Target, a putative pterin-4-alpha-carbinolamine dehydratase from Stanieria cyanosphaera (possibly one domain of it): MFLLSQKILKFLVAFGVTLLLFNNIKIVKANAETMLMNQTEINQQIQSLSGWTTDGKKITRTFKFKDFVDAIAFVNKLVEPAEAAGHHPDLSISYNKVTVNLTTHDAGGITQKDFDLAQQITQLAE

Starting binder, a nanobody of 114 residues: QVQLQESGGGLVQAGGSLRLSCAASGSLSSNFGMGWYRQAPGKQREFVAISFRTLDNVAGSVKGRFTISRDNAKNTVYLQMNSLEPEDTAVYYCNVQLQGDRYWGQGTQVTVSA

A model of the two together, with the target as the first chain:
Amino acid sequence: MFLLSQKILKFLVAFGVTLLLFNNIKIVKANAETMLMNQTEINQQIQSLSGWTTDGKKITRTFKFKDFVDAIAFVNKLVEPAEAAGHHPDLSISYNKVTVNLTTHDAGGITQKDFDLAQQITQLAE
Amino acid sequence: QVQLQESGGGLVQAGGSLRLSCAASGSLSSNFGMGWYRQAPGKQREFVAISFRTLDNVAGSVKGRFTISRDNAKNTVYLQMNSLEPEDTAVYYCNVQLQGDRYWGQGTQVTVSA
Repeated sequence: MFLLSQKILKFLVAFGVTLLLFNNIKIVKANAETMLMNQTEINQQIQSLSGWTTDGKKITRTFKFKDFVDAIAFVNKLVEPAEAAGHHPDLSISYNKVTVNLTTHDAGGITQKDFDLAQQITQLAE
Repeated sequence: QVQLQESGGGLVQAGGSLRLSCAASGSLSSNFGMGWYRQAPGKQREFVAISFRTLDNVAGSVKGRFTISRDNAKNTVYLQMNSLEPEDTAVYYCNVQLQGDRYWGQGTQVTVSA
């Protein structure tokens, strides 16, 4: 009786620990995408991202177009990506220039979400 | 909650082709992005392609070689990869973006031998 209940308990504990490990891996991955990046991480990613700069709190790029028509067409291309991501840039438009700022306000700085969206935005500009 | 099933990776010689697929199931709306990121060893995660309702976006480094397409009836996105180069060697991750939620597949290895 007691030996059998210990075998069942050891199985349940081992199975429960395995489930916790899978959940912990899932939580860590989700937190990494929404966690503040340190300066080393930011510097590594900004190097691979053409034309973007950072002040440590946000990433920024100004895109220059032929005219205002092309600038607005670019801005309109950002709608679906930003809405799907639930993550929206701050935009400034000056005639043929569009300045894009990305930060994660809820996290108080730069996260992987900012870089993932910046990669998409870069390609929409060609 | 959205679940992703990736397939189609493998080993191919340079100049060859592969087709990746990713099927999404679960609670999906009509407005979501489905696409691909990739990560080579020691490198940062890199955007490859994503399909939205009215817009597709493909990274410049693979434009003309890679084509994204979508079967909305099956909630499946395809990445047709032609003229593969050794530099395309990476783990390719399916990515679904759905009104602020982001879902990642487990990844599928693509290896392009010289």

Every structure and every change in binding described here was computed by a model; none was measured. Numbering runs sequentially along each chain as shown.

The site on the target was mostly helical. It offered acidic residues (Glu33, Glu80, Glu83, Asp116), a small patch at Ala84 and Ala85, and a stretch from Gln119 to Leu124 with both polar and greasy character. In the starting pose, the binder's framework residues Tyr37, Arg45, Phe47 and Trp104 covered one side, with Arg45 forming salt bridges to the target's Glu33 and Asp116. CDR2 lay along Glu80, Pro81 and Leu124, while CDR3 ran beside Ala84, pairing with it backbone to backbone.

Variant 1: Phe52Met, Asn57Gly, Arg102Leu

Assessed together, these three swaps gave a binder predicted to underperform the best design so far, here the start, by a wide margin. In CDR2, Phe52 had packed on the target's Glu80, Pro81 and Ala84, and Asn57 had hydrogen-bonded to the backbone of Gln120. In CDR3, Arg102 had a salt bridge with Asp116. The model found no pose it trusted for the variant. Losing a positive charge opposite Asp116 may have hurt, but the three effects could not be separated. The start was kept.

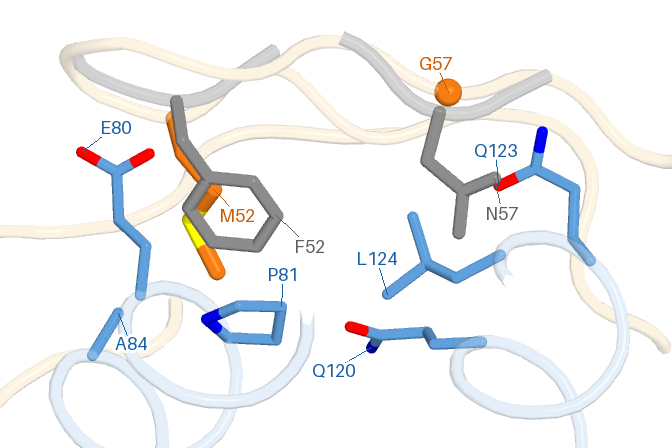
Phe52Met and Asn57Gly, old side chains gray and new ones orange, with the target's Glu80, Pro81, Ala84, Gln120, Gln123 and Leu124 in blue. Dashes in these pictures mark polar contacts in a single prediction; the discussion ignores those that don't recur across predictions.

Variant 2: Leu98Asn

With Leu98Asn engineered in, the target was predicted to find the binder a tighter partner. Position 98 sits in CDR3, and its backbone hydrogen bond with the target's Ala84 was there before and after. The contacts therefore did not explain the gain; they showed only that leucine's greasy side chain had no listed contact to lose. This variant became the best design so far.

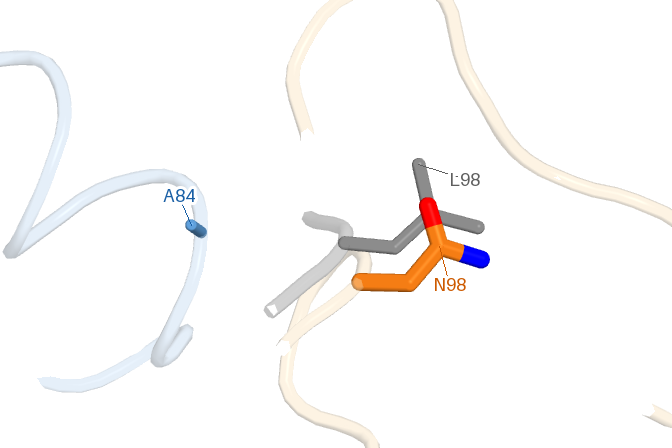
Leu98Asn beside the target's Ala84.

Variant 3: Gly100Tyr, Arg102Gln, Tyr103Ile

The variant with these three CDR3 swaps was predicted to bind much less strongly. Gly100 had paired with the target's Ala84 through its backbone, Arg102 had bridged to Glu33 and Asp116, and Tyr103 had no steady contact with the target. No reliable pose emerged. Tyrosine's bulk at position 100 may have crowded the backbone pairing, though any of the three could have contributed. Variant 2 remained the best.

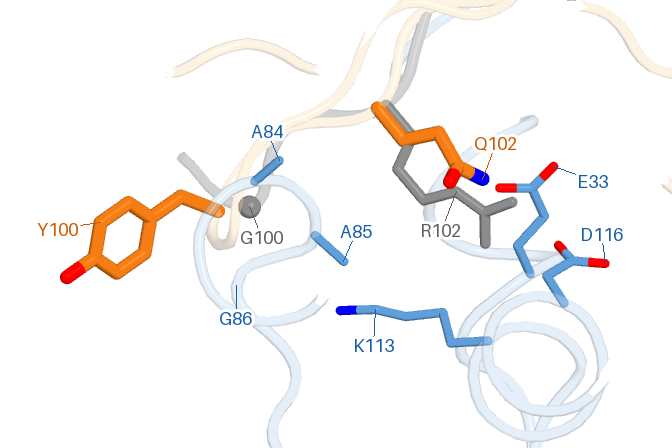
Gly100Tyr and Arg102Gln laid onto the earlier design's pose, near the target's Glu33, Ala84, Lys113 and Asp116.

Variant 4: Gln99Arg

Assessed alone, Gln99Arg gave a binder predicted to perform about like the best design so far. This CDR3 residue kept its backbone pairing with the target's Ala84. Elsewhere in the binder, Arg53 gained a backbone hydrogen bond to Glu80, and the side chain of Gln97 gained one to the backbone of Ala85. Against that, Ala59 lost its packing on Gln123 and Arg102 its packing on Asp116. These gains and losses may simply have offset each other. The swap was not carried forward.

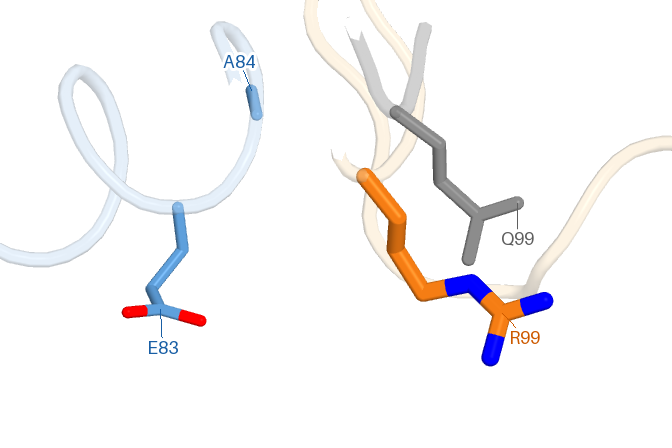
Gln99Arg with the target's Glu83 and Ala84.

Variant 5: Phe32Tyr, Gln99Leu, Tyr103Asp

With these three swaps engineered in, the target was predicted to find the binder a far looser partner. Phe32, in CDR1, had only grazed the target's Ala84; Gln99 had paired with Ala84 through its backbone; Tyr103 had no steady contact. The new pose was too uncertain to read. With so little contact at stake in two of the three positions, the old contacts gave no clear reason for so large a drop. Variant 2 stayed in place.

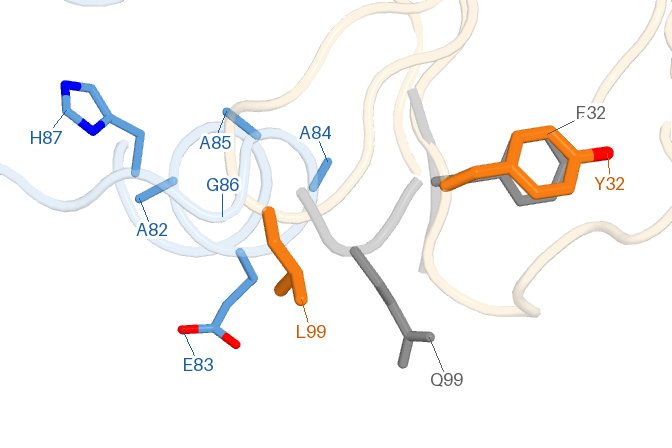
Phe32Tyr and Gln99Leu laid onto the earlier design's pose, near the target's Glu83, Ala84 and Ala85.

Variant 6: Thr54His, Ala59Thr, Gln97Tyr

This triple variant was predicted to bind much less strongly. In CDR2, Thr54 had hydrogen-bonded to the target's Glu80 through both side chain and backbone, and Ala59 had packed on Gln123. In CDR3, Gln97 had packed on Ala84 and Ala85. The model offered no dependable pose. All three new side chains were larger, so crowding was a plausible cause, but not one that could be pinned to a position. The best design so far was unchanged.

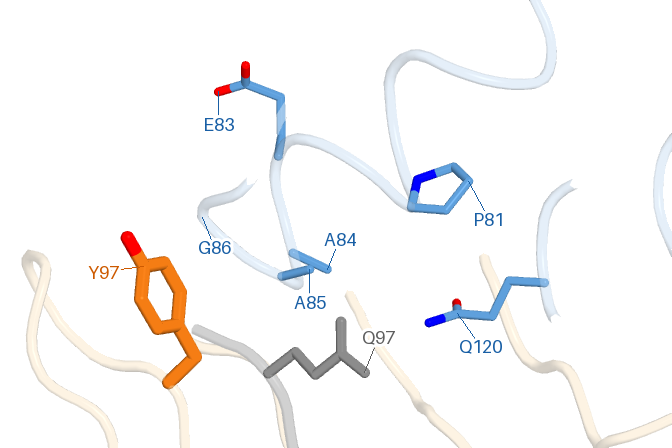
Gln97Tyr near the target's Pro81, Glu83, Ala84, Ala85 and Gln120.

Variant 7: Asn31Ser, Ala59Ile, Gln99Thr

Assessed as a set, these swaps gave a binder predicted to underperform the best design so far by a large margin. Asn31, in CDR1, had made only slight contact with the target's Glu80, Glu83 and Ala84. Ala59 had packed on Gln123, and Gln99 had paired with Ala84 through its backbone. No pose was held with confidence. Isoleucine's extra bulk at position 59 may have fitted poorly, but the set did not isolate it. Variant 2 was kept.

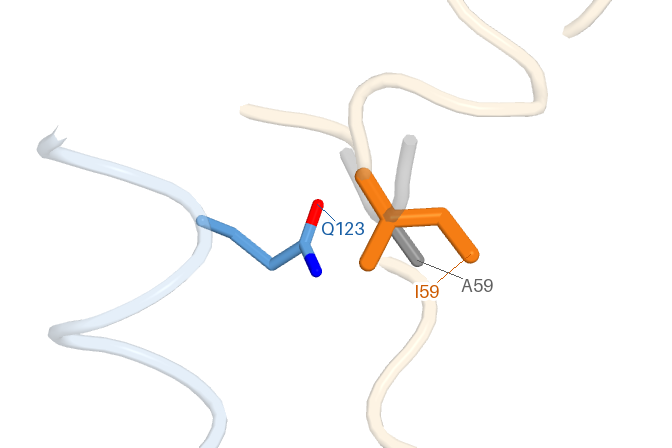
Ala59Ile against the target's Gln123.

Variant 8: Ile50His

With Ile50His engineered in, the target was predicted to find the binder a much looser partner. Ile50, in CDR2, had only brushed the target's Gln120, so direct contact could not account for the size of the loss. Swapping a greasy side chain for a polar one may have disturbed the binder itself, an inference the uncertain new pose could not test. The swap was dropped.

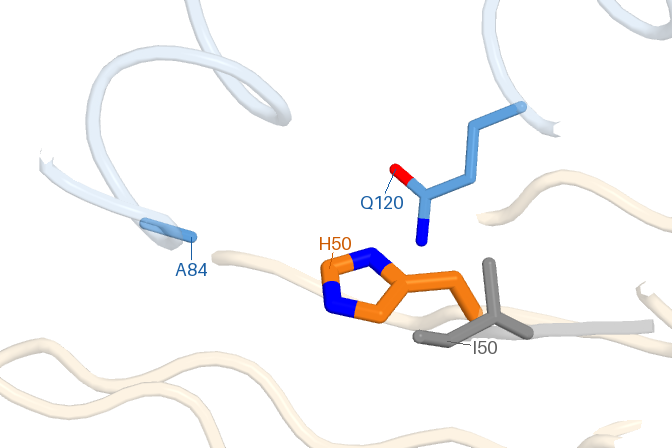
Ile50His near the target's Ala84 and Gln120.

Variant 9: Arg53Leu

The Arg53Leu variant was predicted to bind much less strongly. In CDR2, Arg53 had formed a salt bridge with the target's Glu80. Leucine has no charge to offer an acidic partner, which probably explained at least part of the drop, although the new pose was not trustworthy. Variant 2 was still the best.

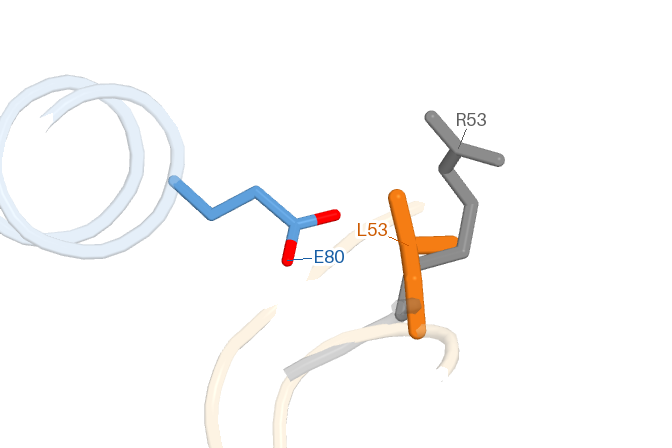
Arg53Leu laid onto the earlier design's pose, facing the target's Glu80.

Variant 10: Asn57Gln

Assessed alone, Asn57Gln gave a binder predicted to underperform the best design so far by a wide margin. Yet Gln57, in CDR2, kept both of the old contacts: a side-chain hydrogen bond to the backbone of the target's Gln120 and packing on Leu124. The losses lay elsewhere. Tyr37 gave up its hydrogen bonds to Asp116 and Gln120, and Arg45 its backbone hydrogen bond to Gln119. Glutamine's greater length may have pushed the framework out of place. The swap was not kept.

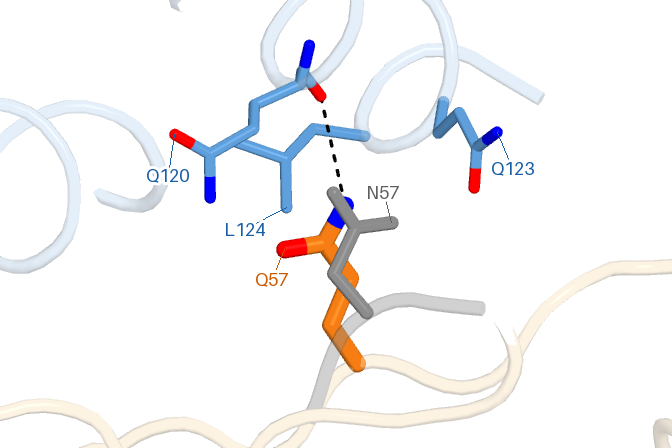
Asn57Gln with the target's Gln120, Gln123 and Leu124.

Variant 11: Gln97Trp

With Gln97Trp engineered in, the target was predicted to find the binder a far looser partner. Gln97, in CDR3, had packed on the target's Ala84 and Ala85. The model gave no firm pose for Trp97; its large ring system was probably too big for this place. Variant 2 held its position.

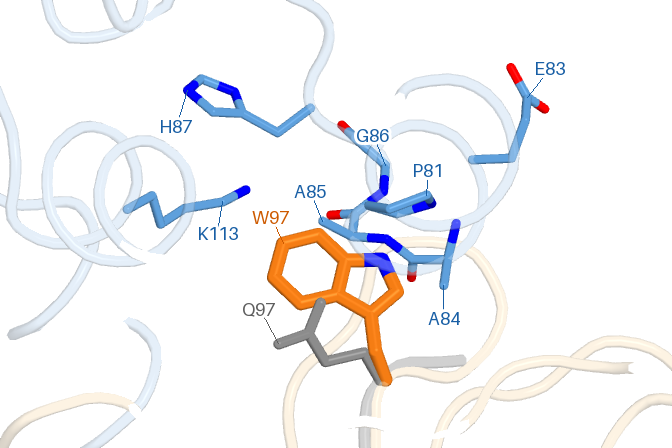
Gln97Trp laid onto the earlier design's pose, near the target's Pro81, Ala84, Ala85 and Lys113.

Variant 12: Thr54Ala, Gly100Pro, Tyr103Phe

This triple variant was predicted to bind much less strongly. Thr54 had hydrogen-bonded to the target's Glu80, Gly100 had paired with the backbone of Ala84, and Tyr103 had no steady contact. The pose was unresolved. Alanine cannot make threonine's side-chain hydrogen bond, and proline is rigid, so either could have contributed. Nothing was carried forward.

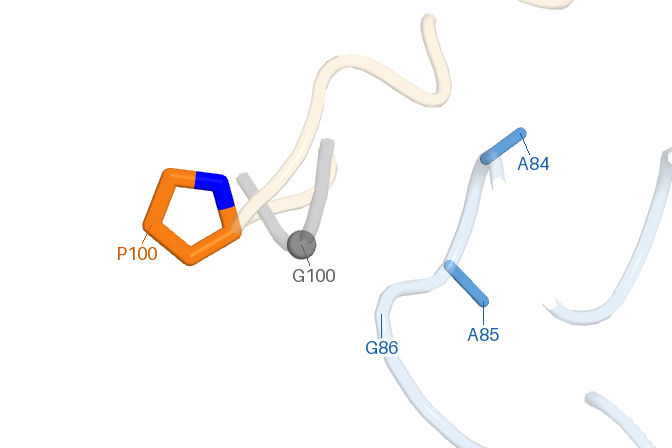
Gly100Pro laid onto the earlier design's pose, near the target's Ala84, Ala85 and Gly86.

Variant 13: Ile50Arg, Arg53Asn, Gly100Leu

Assessed together, these swaps gave a binder predicted to fall far short of the best design so far. Ile50 had barely met the target's Gln120, Arg53 had bridged to Glu80, and Gly100 had paired with Ala84. No convincing pose was found. Asparagine removed the charge facing Glu80, a likely cost, but its share was unknown. Variant 2 stayed the best.

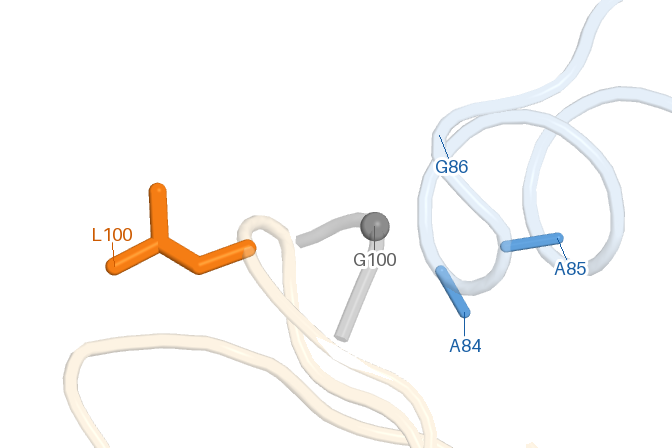
Gly100Leu laid onto the earlier design's pose, near the target's Ala84, Ala85 and Gly86.

Variant 14: Asn31His, Gln99Thr, Gly100Asn

With these three swaps engineered in, the target was predicted to find the binder a much looser partner. Asn31 had touched the target's helix only lightly, while Gln99 and Gly100 had both paired with Ala84 through their backbones. The new arrangement could not be read. A side chain added at Gly100 may have interfered, but the swaps were not separated. The best design so far was retained.

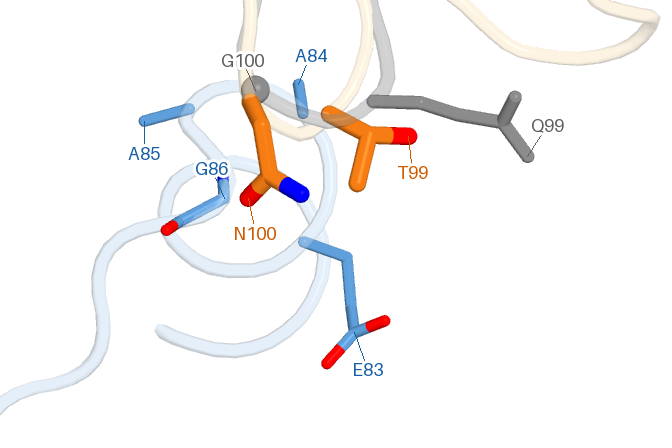
Gln99Thr and Gly100Asn laid onto the earlier design's pose, near the target's Glu83, Ala84, Ala85 and Gly86.

Variant 15: Asn31Tyr, Gln99Arg, Arg102Gln

This variant was predicted to bind more strongly. In CDR1, Tyr31 now packed on the target's Glu83, where Asn31 had made only slight contact. Arg99 kept the backbone pairing with Ala84, and the new hydrogen bonds from Arg53 and Gln97 seen in variant 4 returned. Gln102 gave up the salt bridges to Glu33 and Asp116, and Asn98 lost its pairing with Ala84. Gln99Arg alone had changed little, so the gain probably needed Tyr31, Gln102 or the combination. All three swaps were carried forward in the new best design.

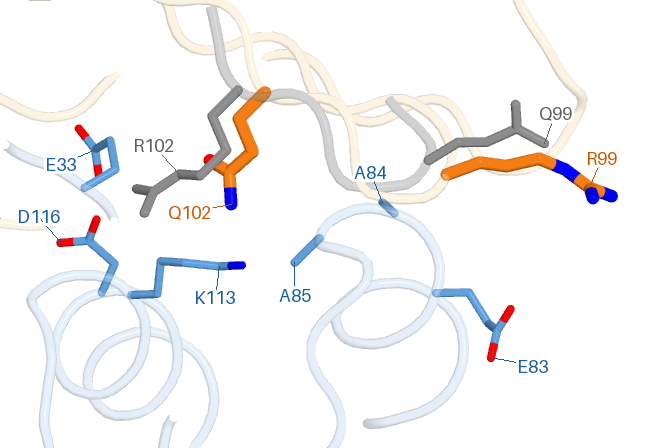
Gln99Arg and Arg102Gln with the target's Glu33, Glu83, Ala84, Lys113 and Asp116.

Variant 16: Met34Leu

Assessed on this new background, Met34Leu gave a binder predicted to underperform the best design so far. Position 34, in CDR1, had no steady contact with the target before or after, yet the pose shifted. Tyr31 gained packing on Glu80, Arg53 a salt bridge with it, and Asn98 regained its pairing with Ala84. Tyr37, however, lost its contacts with Asp116 and Gln120, which may have outweighed the gains. Variant 15 was kept.

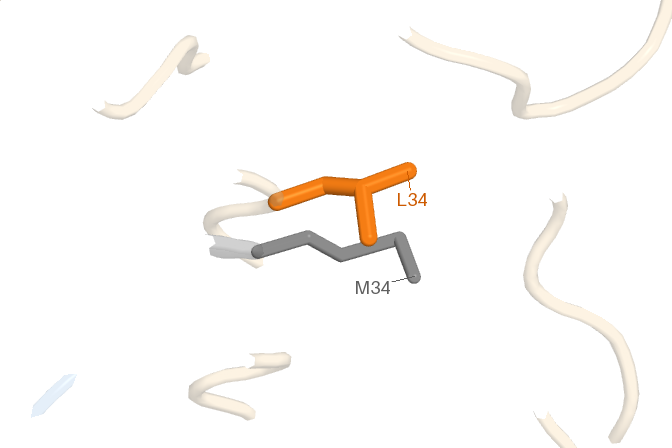
Met34Leu, with no target residue close enough to be drawn.

Variant 17: Asn57Phe

With Asn57Phe engineered in, the target was predicted to find the binder a looser partner. Phe57 packed more widely, on the target's Gln120, Gln123 and Leu124, but could not make asparagine's side-chain hydrogen bond to the backbone of Gln120. Tyr31 gained packing on Val79 and Glu80, while Tyr37 again lost Asp116 and Gln120. Added greasy contact probably did not repay those lost polar ones. Variant 15 remained the best.

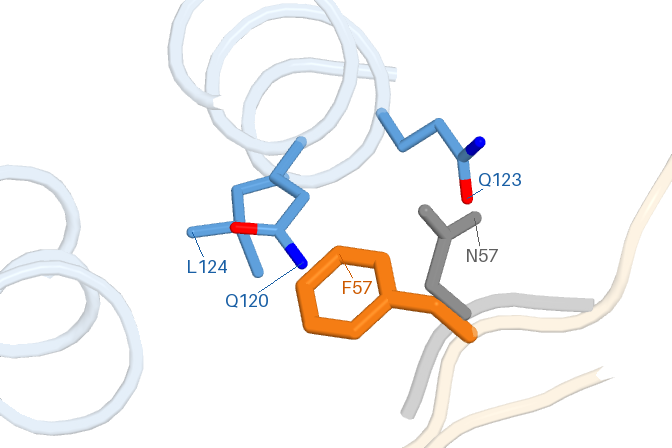
Asn57Phe, with the old binder laid onto the new pose, near the target's Gln120, Gln123 and Leu124.

The best design overall

Variant 15 finished as the best design, carrying Asn31Tyr, Leu98Asn, Gln99Arg and Arg102Gln. It was predicted to bind far more strongly than the start, with moderate confidence in its interface.

Final binder: QVQLQESGGGLVQAGGSLRLSCAASGSLSSYFGMGWYRQAPGKQREFVAISFRTLDNVAGSVKGRFTISRDNAKNTVYLQMNSLEPEDTAVYYCNVQNRGDQYWGQGTQVTVSA

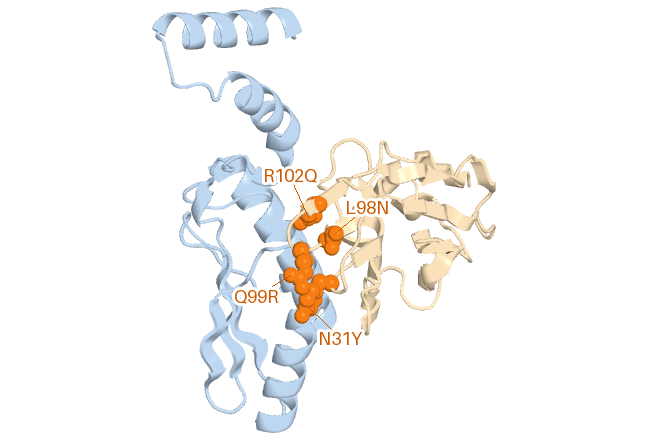
The whole final complex, target pale blue and binder pale orange, with the side chains that differ from the start as orange spheres.

What this target wants from a binder

The predictions favored a polar framework anchor and a close-fitting CDR3. Tyr37, reaching the target's Asp116 and Gln120, lost contacts in three weaker variants, so its placement seemed worth protecting. Arg45, facing Glu33 and Asp116, and Phe47, along Gln119 to Gln123, also carried the interface, though neither was ever swapped.

In CDR2, asparagine was favored at 57: a longer amide and an aromatic ring both did worse alone. A positive charge suited position 53, opposite Glu80, and leucine there was best avoided. Ile50 and Met34 were best left alone despite their scant contact. Thr54 and Ala59 were changed only in failing sets, so keeping them was the cautious choice.

In CDR3, Gln97 suited the small surface at Ala84 and Ala85, where tryptophan did not. Asparagine was favored at 98. Position 99 tolerated arginine. Glycine looked preferable at 100, since four different replacements all failed, though always in company. Arg102 was not indispensable: glutamine appeared in both a failing set and the best design. Tyrosine at 31 was promising beside Glu83, but its own share of the gain was never isolated.